The target was 7,8-dihydroneopterin aldolase from a Chloroflexota bacterium, or possibly one domain of it: MNHSSDRIILNEMNFFAYHGVYPDEKKNGQNFIVDLELYTDLSTAGKSDNLKHTIDYSNVYEIIKQIMETSSKNLLESLCEEISKTLLESFKISSVRIKIKKPDIKLSGDEIGYAAIEIFRTKI

The starting binder was a 113-residue nanobody (VHH): DVQLVESGGGLVQPGGSLRLSCAASESIEDMILVAWYRQGPGEQRELVAVIFSGGRINYADSVKGRFTISRDNAKNMVYLLMSNLRPEDTAVYYCNRNSSGPWGQGTQVTVSS

This is the structural model for those sequences.
Amino acid sequence: MNHSSDRIILNEMNFFAYHGVYPDEKKNGQNFIVDLELYTDLSTAGKSDNLKHTIDYSNVYEIIKQIMETSSKNLLESLCEEISKTLLESFKISSVRIKIKKPDIKLSGDEIGYAAIEIFRTKI
Amino acid sequence: DVQLVESGGGLVQPGGSLRLSCAASESIEDMILVAWYRQGPGEQRELVAVIFSGGRINYADSVKGRFTISRDNAKNMVYLLMSNLRPEDTAVYYCNRNSSGPWGQGTQVTVSS
């Protein structure tokens, strides 16, 4: 309870994938950058120095990679929902924050820095 | 440390069905995911289906609605039921618990009239 802000962070995970509503996105693909925070109490692992008392972020990364690279979603919102639900079901975590950005997006033919969706989900 | 061995491939007619098996040497309940991949002649290996430890399942768009991944924790088995097979499903199929290997020998599926 007193460690409710403890989290594991995986930032700047880059994936090339074919998500998007537009035909060019589905055909050509683009880069997506994923940032992730997994909220869980880290105090036990910090005291014990034992990997079994925390979440192996190699497994977290593999889940994200499989979802990002196996499906073609129309919306970043759908990706965020699928990833968050899968992580909450697979690990003992209280909540997850996930952000997915399109760093190479163009709007009306103009380049912008990025467009992104960020969500926060708590285990029910 | 954990071995995953594929089986169940064969020659099948278009529209036919096959069930592939992935036998694990250790408990699959402890695996965060198990996935089926395939590699066609001259092609890169691609993900076909994945089942996560929490029970969620994901399919490649090319097989959605035709293939079903499942697991039997008591038998340490993961299955891929392939229905309505097409010539483009011809490939060596691999199961693995991650995307990087090592890879087994796989099991050949050939869809041909």
């Amino acid at each position: 309870m007193n460690h409710s802000s403890d989290r594991i962070i995986l930032n700047e995970m880059n994936f090339f994938a074919y998500h998007g509503v537009y035909p060019d996105e589905k055909k050509n693909g683009q880069n997506f950058i994923v940032d992730l925070e997994l909220y869980t109490d880290l105090s036990t692992a910090g005291k014990s120095d034992n990997l079994k008392h925390t979440i192996d972020y190699s497994n977290v990364y593999e889940i994200i990679k499989q979802i990002m690279e196996t499906s073609s979603k129309n919306l970043l919102e759908s990706l965020c929902e699928e990833i968050s639900k899968t992580l909450l079901e697979s690990f003992k975590i209280s909540s997850v924050r996930i952000k997915i950005k399109k760093p190479d997006i163009k709007l009306s033919g103009d380049e912008i820095g990025y467009a992104a969706i960020e969500i926060f989900r708590t285990k029910i | 440390d954990v071995q995953l061995v594929e089986s169940g491939g064969g020659l099948v007619q278009p529209g036919g069905s096959l069930r592939l098996s992935c036998a694990a040497s250790e408990s699959i309940e402890d695996m965060i995911l198990v996935a089926w991949y395939r590699q066609g002649p001259g092609e890169q290996r691609e993900l076909v289906a994945v089942i996560f430890s929490g029970g969620r399942i994901n399919y490649a768009d090319s097989v959605k609605g035709r293939f079903t991944i499942s697991r039997d924790n008591a038998k340490n088995m993961v299955y891929l039921l392939m229905s309505n097979l097409r010539p483009e499903d011809t490939a060596v199929y691999y199961c693995n618990r991650n995307s990087s290997g090592p890879w087994g020998q796989g099991t050949q599926v050939t869809v041909s009239s």

The site on the target covered two helical stretches, N59 to T70 and E82 to S90, and the loop residues S71, S72 and F91. The nanobody met it with all three CDRs and with framework residues Y37 and L47. Numbering runs sequentially along each chain and follows no antibody scheme. All structures and outcomes here were computed, and none was measured at the bench.

Every substitution was in the binder. Each mutant was built on and compared with the parent, meaning the best design up to that point, initially the starting nanobody.

## Mutant L33V

With L33V, affinity for the target was predicted to decrease. L33, in CDR1, had rested against E62 and I63 on the first target helix, and with valine there the binder could not be placed reliably. Valine is a carbon shorter and branches next to the backbone, so it may have fallen short of that surface.

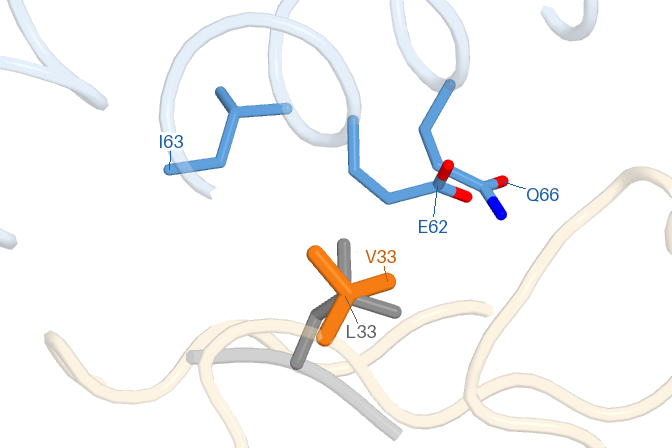
L33V beside target E62, I63 and Q66, with the old side chain in gray, the new one in orange and target residues in blue. Only one of the repeated predictions is pictured each time, with dashes for its possible hydrogen bonds; the text goes by what most predictions agree on, which may be fewer bonds.

## Mutant R56E

Per the model, R56E probably impaired recognition of the target. R56, in CDR2, had lain along target K85, T86 and E89 and formed a salt bridge with E89, despite the like charge of K85 nearby. The mutant had no dependable binding mode. Glutamate might have suited K85, but it offered less reach and would be expected to repel E89.

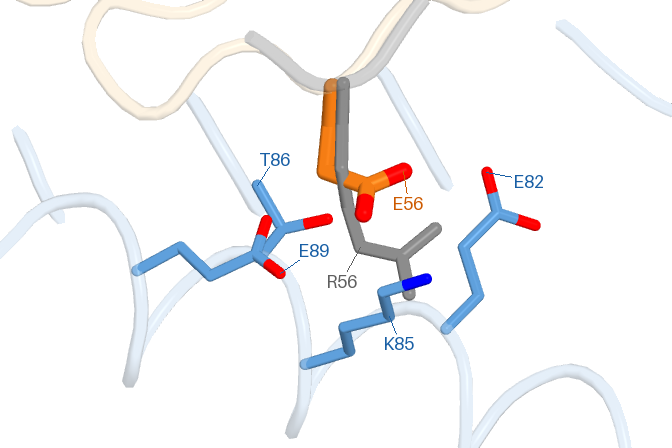
R56E with target E82, K85, T86 and E89.

## Mutant G54P

Variant G54P showed essentially no change in computed affinity. Glycine at this CDR2 position had only grazed target E89 and S90, while proline made fuller contact with both. The compact ring was accommodated, but the added contact brought no clear advantage and the parent was kept.

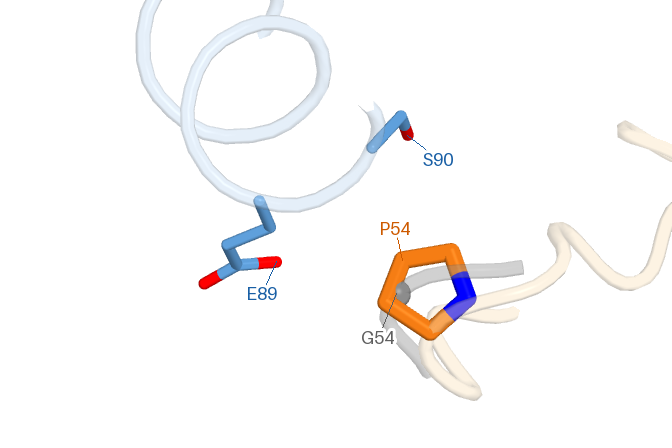
G54P next to target E89 and S90.

## Mutant F52I

On introducing F52I, affinity was expected to fall. The ring of F52, in CDR2, had bridged the two target helices, touching I63, Q66 and I67 on one and T86 on the other. Isoleucine left the complex poorly defined. Since it is also hydrophobic, the missing feature was probably the breadth and flatness of an aromatic ring.

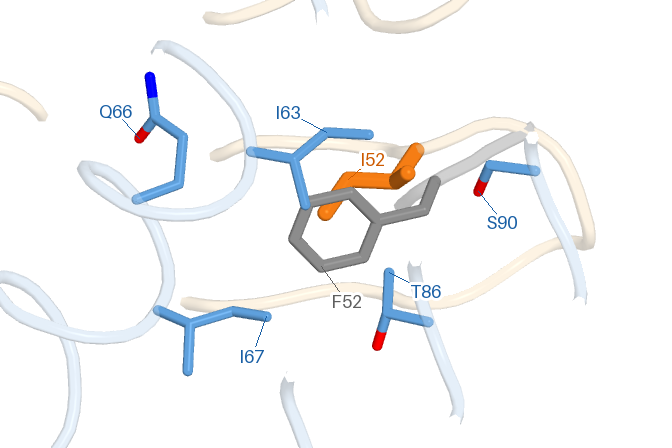
F52I among target I63, Q66, I67, T86 and S90.

## Mutant I32T

According to the model, I32T probably left recognition intact. I32, in CDR1, had contacted target N59, I63 and F91. Threonine kept all three contacts and added a hydrogen bond to N59. Both side chains are β-branched, and the new bond may have offset the smaller nonpolar surface. The parent stayed as it was.

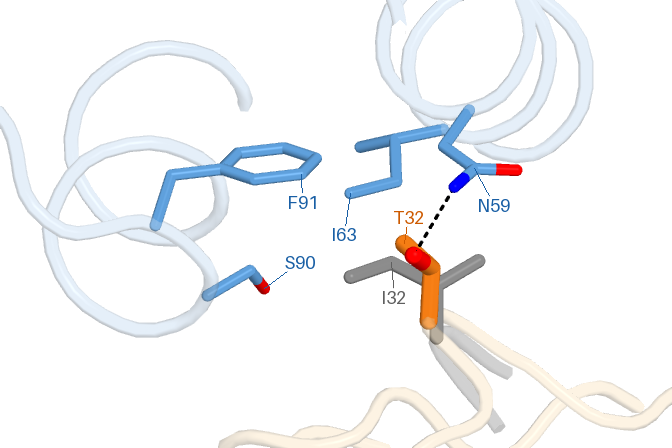
I32T with target N59, I63, S90 and F91.

## Mutant L33K

Variant L33K registered a large loss in predicted affinity. Leucine's contacts with target E62 and I63 gave way to an uncertain placement of the whole binder. Lysine could in principle have paired with E62, but it would also have brought a charge against nonpolar I63. Together with L33V, this suggested that the position needed both the length and the hydrophobicity of leucine.

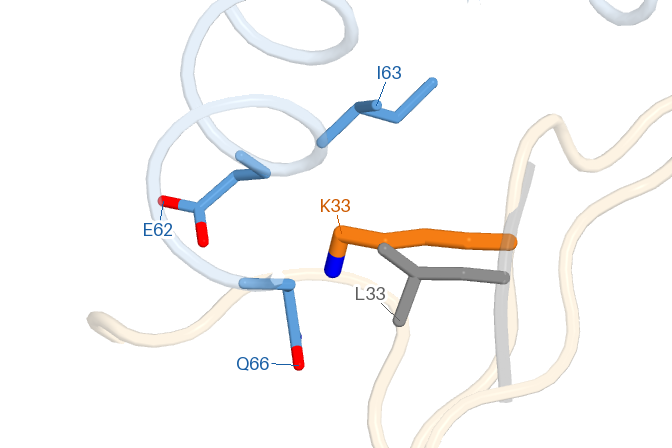
L33K near target E62, I63 and Q66.

## Mutant A35L

With A35L, affinity was expected to stay put. Alanine, in CDR1, had been at the edge of contact with target Q66, and leucine pressed against it. Elsewhere, binder Y37 lost its hydrogen bond to Q66 and binder R56 lost its close fit against target E89. The gain and the losses may have cancelled, and the substitution was not retained.

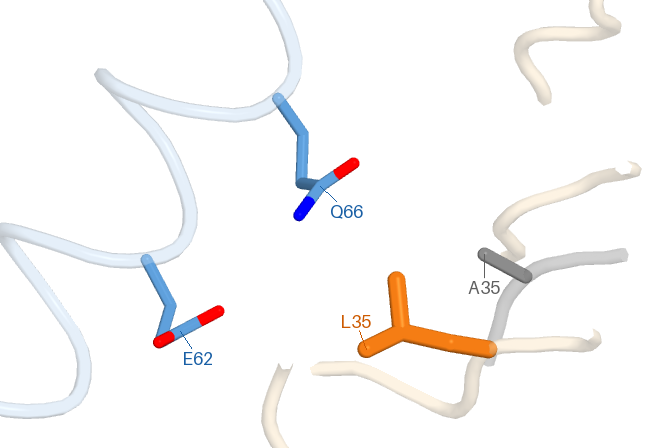
A35L with target E62 and Q66.

## Mutant R56L

In the model, R56L probably weakened recognition. Arginine had combined a salt bridge to target E89 with contact along K85 and T86, and the leucine mutant yielded no trustworthy complex. Removing the like charge near K85 was evidently not enough. With glutamate also disfavored, this polar patch seemed to call for arginine's long chain and its hydrogen-bonding, positive tip.

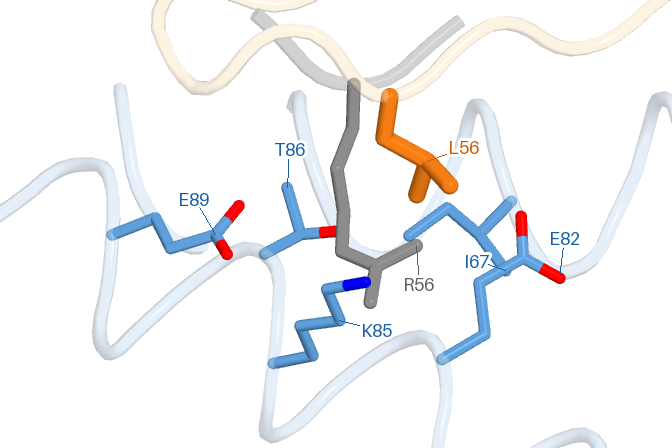
R56L with target I67, E82, K85, T86 and E89.

## Mutant N58Y

Variant N58Y came out with lower computed affinity. N58, in CDR2, had hydrogen-bonded to target E82, and with tyrosine the model could not settle on a binding mode. The large, rigid ring may have been a poor fit for the space between the target helices.

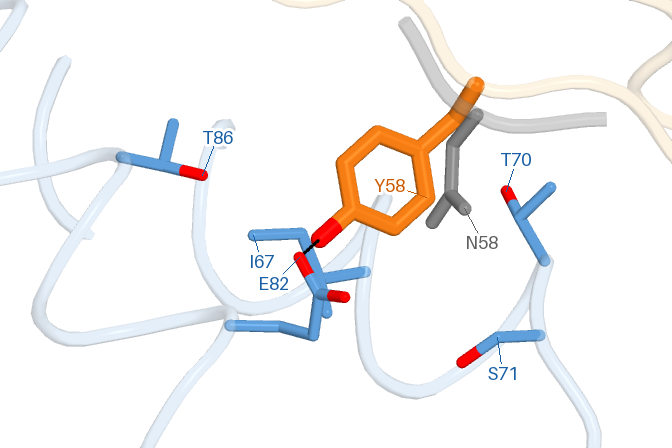
N58Y with target I67, T70, S71, E82 and T86.

## Mutant I32M

On making I32M, affinity was predicted to drop. Isoleucine had fitted against target N59, I63 and F91, whereas the methionine mutant could not be positioned with any certainty. Methionine is hydrophobic but longer, unbranched and more flexible. Given that threonine had been tolerated, a compact β-branched shape probably mattered more here than hydrophobicity.

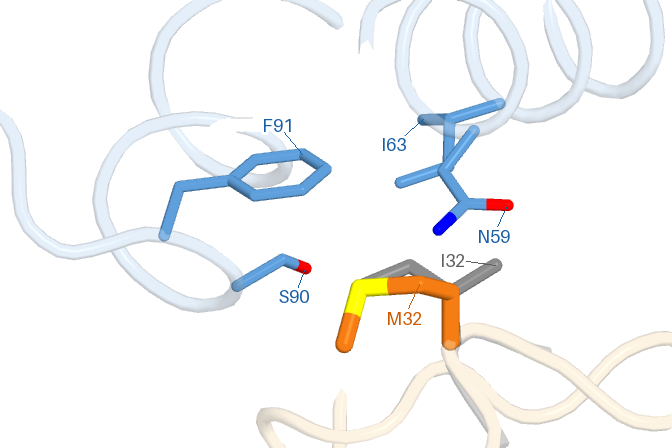
I32M beside target N59, I63, S90 and F91.

## Mutant S53D

Per the model, S53D probably hindered recognition. Serine at this CDR2 position had only brushed target S90, and aspartate left no well-defined complex. So slight a contact did not explain the loss. One possibility was charge: S90 ends a helix, where exposed backbone carbonyls make an unfavorable setting for a carboxylate.

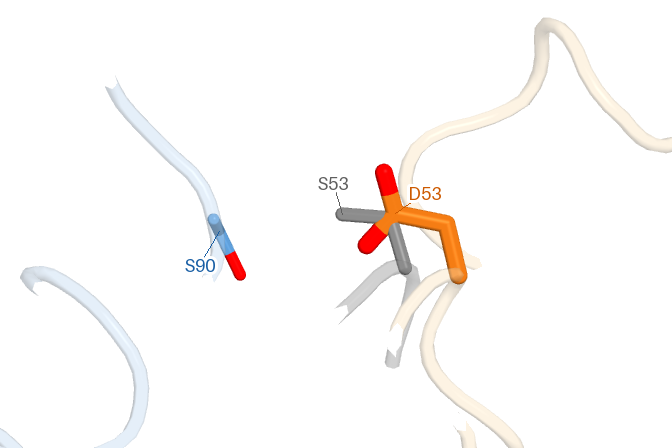
S53D next to target S90.

## Mutant Y59D

Variant Y59D was about level with the parent in predicted affinity. Binder Y59, in CDR2, had made marginal contact with target T70, and aspartate was similarly marginal to T70 and S71. Binder R56 no longer lay closely against target E89. Tolerance of so drastic a swap suggested that position 59 contributed little, and the parent was kept.

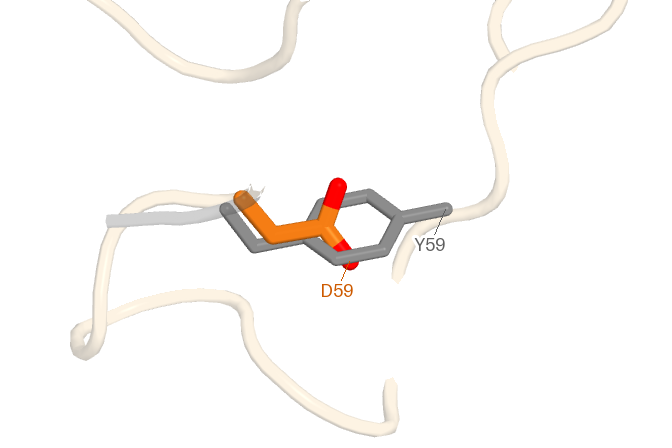
Y59D, with no target residue close enough to be drawn.

## Mutant S53R

With S53R, affinity for the target was predicted to increase. Where serine had scarcely reached target S90, arginine hydrogen-bonded to its backbone. A long, positively charged donor suits the carbonyls at the end of a helix, which would also account for the opposite response to aspartate. The S53R mutant became the parent.

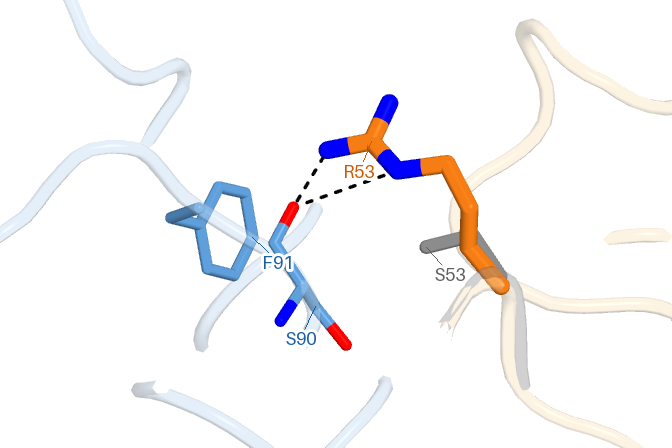
S53R with target S90 and F91.

## Mutant G54L

According to the model, G54L probably impaired recognition severely. Glycine had sat just within reach of target E89 and S90, and with leucine no credible arrangement emerged. A bulky side chain may have crowded the helix end or disturbed the CDR2 turn, beside the newly installed binder R53.

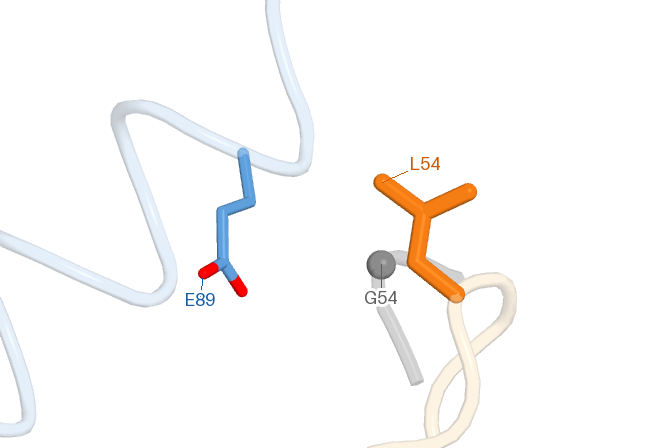
G54L near target E89.

## Mutant V50I

Variant V50I showed no real change in computed affinity. V50, in CDR2, touched target Q66 in this parent, and isoleucine did the same. The extra carbon found no new partner, and three contacts lapsed: binder L47 with target Q66, binder N58 with target T70, and binder D61 with target S71. Valine was kept.

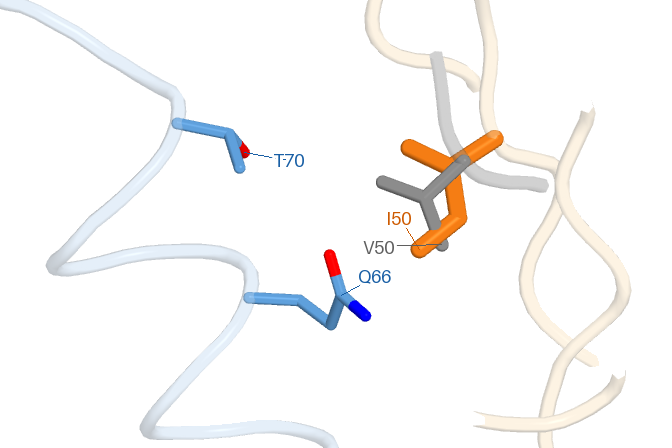
V50I with target Q66 and T70.

## Mutant G54T

On introducing G54T, affinity was expected to decrease. Threonine made firmer contact with target E89 and S90 than glycine had, but binder R56 lost its fit against E89. Proline had made the same contacts without penalty, although in the earlier parent. Taken with G54L, this suggested a tight turn with little room for a projecting side chain.

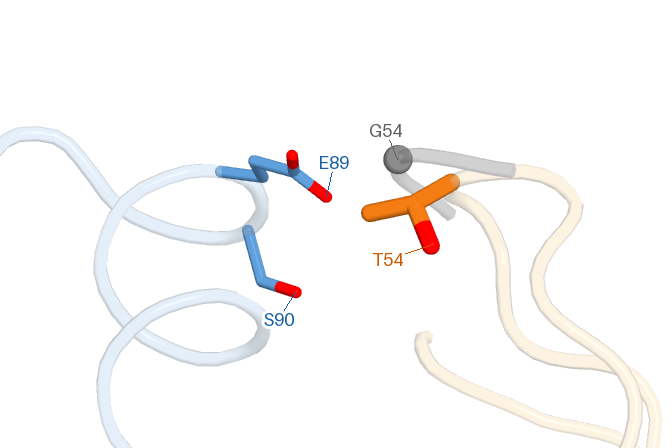
G54T beside target E89 and S90.

## Mutant N58L

In the model, N58L probably enhanced recognition. In this parent, asparagine had touched target T70 and hydrogen-bonded to E82. Leucine gave up that bond and nestled against I67 and T70. The gain came even though binder V50 lost contact with target Q66, binder S99 lost contact with target K65, and binder D61 lost a hydrogen bond to target S72.

Covering nonpolar I67 was probably worth more than the polar contact, provided the side chain was less bulky than tyrosine. The parent now carried S53R/N58L.

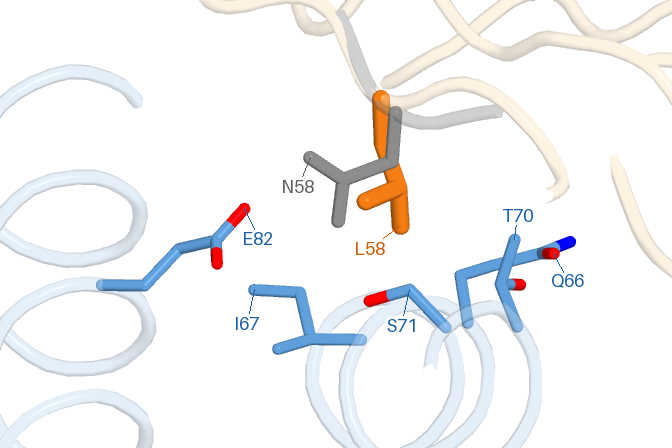
N58L with target Q66, I67, T70, S71 and E82.

## Mutant F52Y

Variant F52Y registered a gain in predicted affinity. Phenylalanine had contacted target I63, Q66, I67 and T86. Tyrosine stayed against I63 and T86, no longer touched I67, and hydrogen-bonded to Q66. Around it, binder Y37 switched its hydrogen bond from target Q66 to E62, binder V50 and L58 gained contact with Q66, and binder I32 lost contact with target I63.

Unlike isoleucine, tyrosine preserved the ring between the helices, and its hydroxyl probably helped organize the interface around Q66. The parent became S53R/F52Y/N58L.

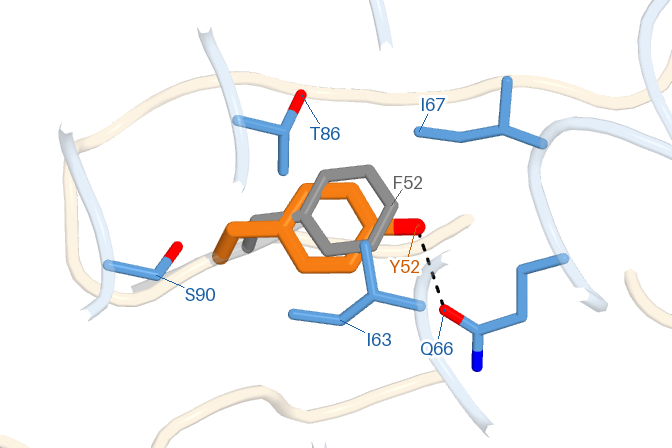
F52Y among target I63, Q66, I67, T86 and S90.

## Mutant L58N

With L58N, affinity was predicted to fall sharply. Leucine had covered target Q66, I67 and T70, whereas the restored asparagine only skimmed S71 and E82, without regaining its original hydrogen bond. Binder Y52 lost its hydrogen bond to Q66, binder L47 lost contact with Q66, and binder Y37 switched back from target E62 to Q66. Binder I32 regained target I63, and binder R56 came close to the like charge of target K85.

The reversion suggested that L58 both supplied nonpolar contact and supported the arrangement around Y52. Leucine was kept.

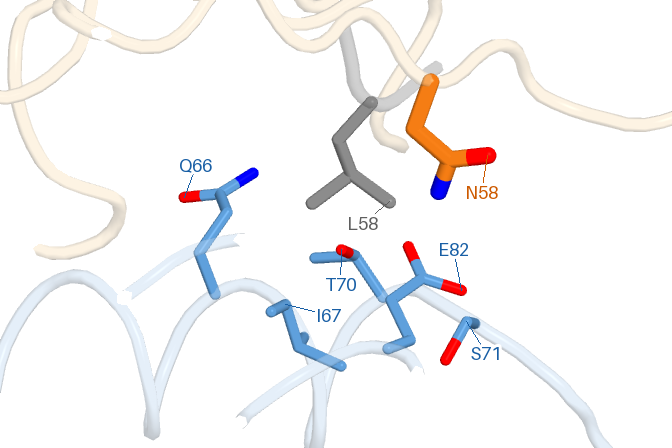
L58N with target Q66, I67, T70, S71 and E82.

## What the predictions favored

The best design was F52Y/S53R/N58L, with a confidently modelled interface and a predicted affinity far above that of the start: DVQLVESGGGLVQPGGSLRLSCAASESIEDMILVAWYRQGPGEQRELVAVIYRGGRILYADSVKGRFTISRDNAKNMVYLLMSNLRPEDTAVYYCNRNSSGPWGQGTQVTVSS

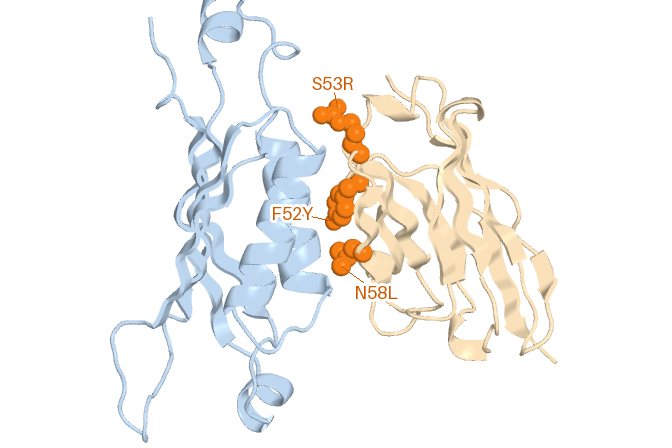
The whole final complex, with the target in pale blue, the binder in pale orange and the side chains that differ from the start as orange spheres.

The predictions favored a CDR2 that spanned both target helices. Binder position 52 was best served by an aromatic ring against target I63 and T86, with a hydroxyl for Q66. Position 58 favored a medium-sized aliphatic side chain, leucine, over target Q66, I67 and T70. Arginine was preferred at both 53 and 56, the first bonding to the backbone of target S90 and the second lying along K85, T86 and E89, with a hydrogen bond to T86 in the final complex.

In CDR1, the predictions favored leucine at 33 against target E62 and a compact β-branched residue at 32 against N59 and F91. Binder Y37 and S99 hydrogen-bonded to target E62, N98 touched it, and L47 lay against Q66 and T70, though these four were never varied. Binder positions 35, 50 and 59 accepted the substitutions tried without predicted benefit.

The changes to avoid, on these predictions, were acidic residues at binder positions 53 and 56, leucine at 56, loss of the ring at 52, tyrosine or asparagine at 58, valine or lysine at 33, methionine at 32, and projecting side chains such as leucine or threonine at 54.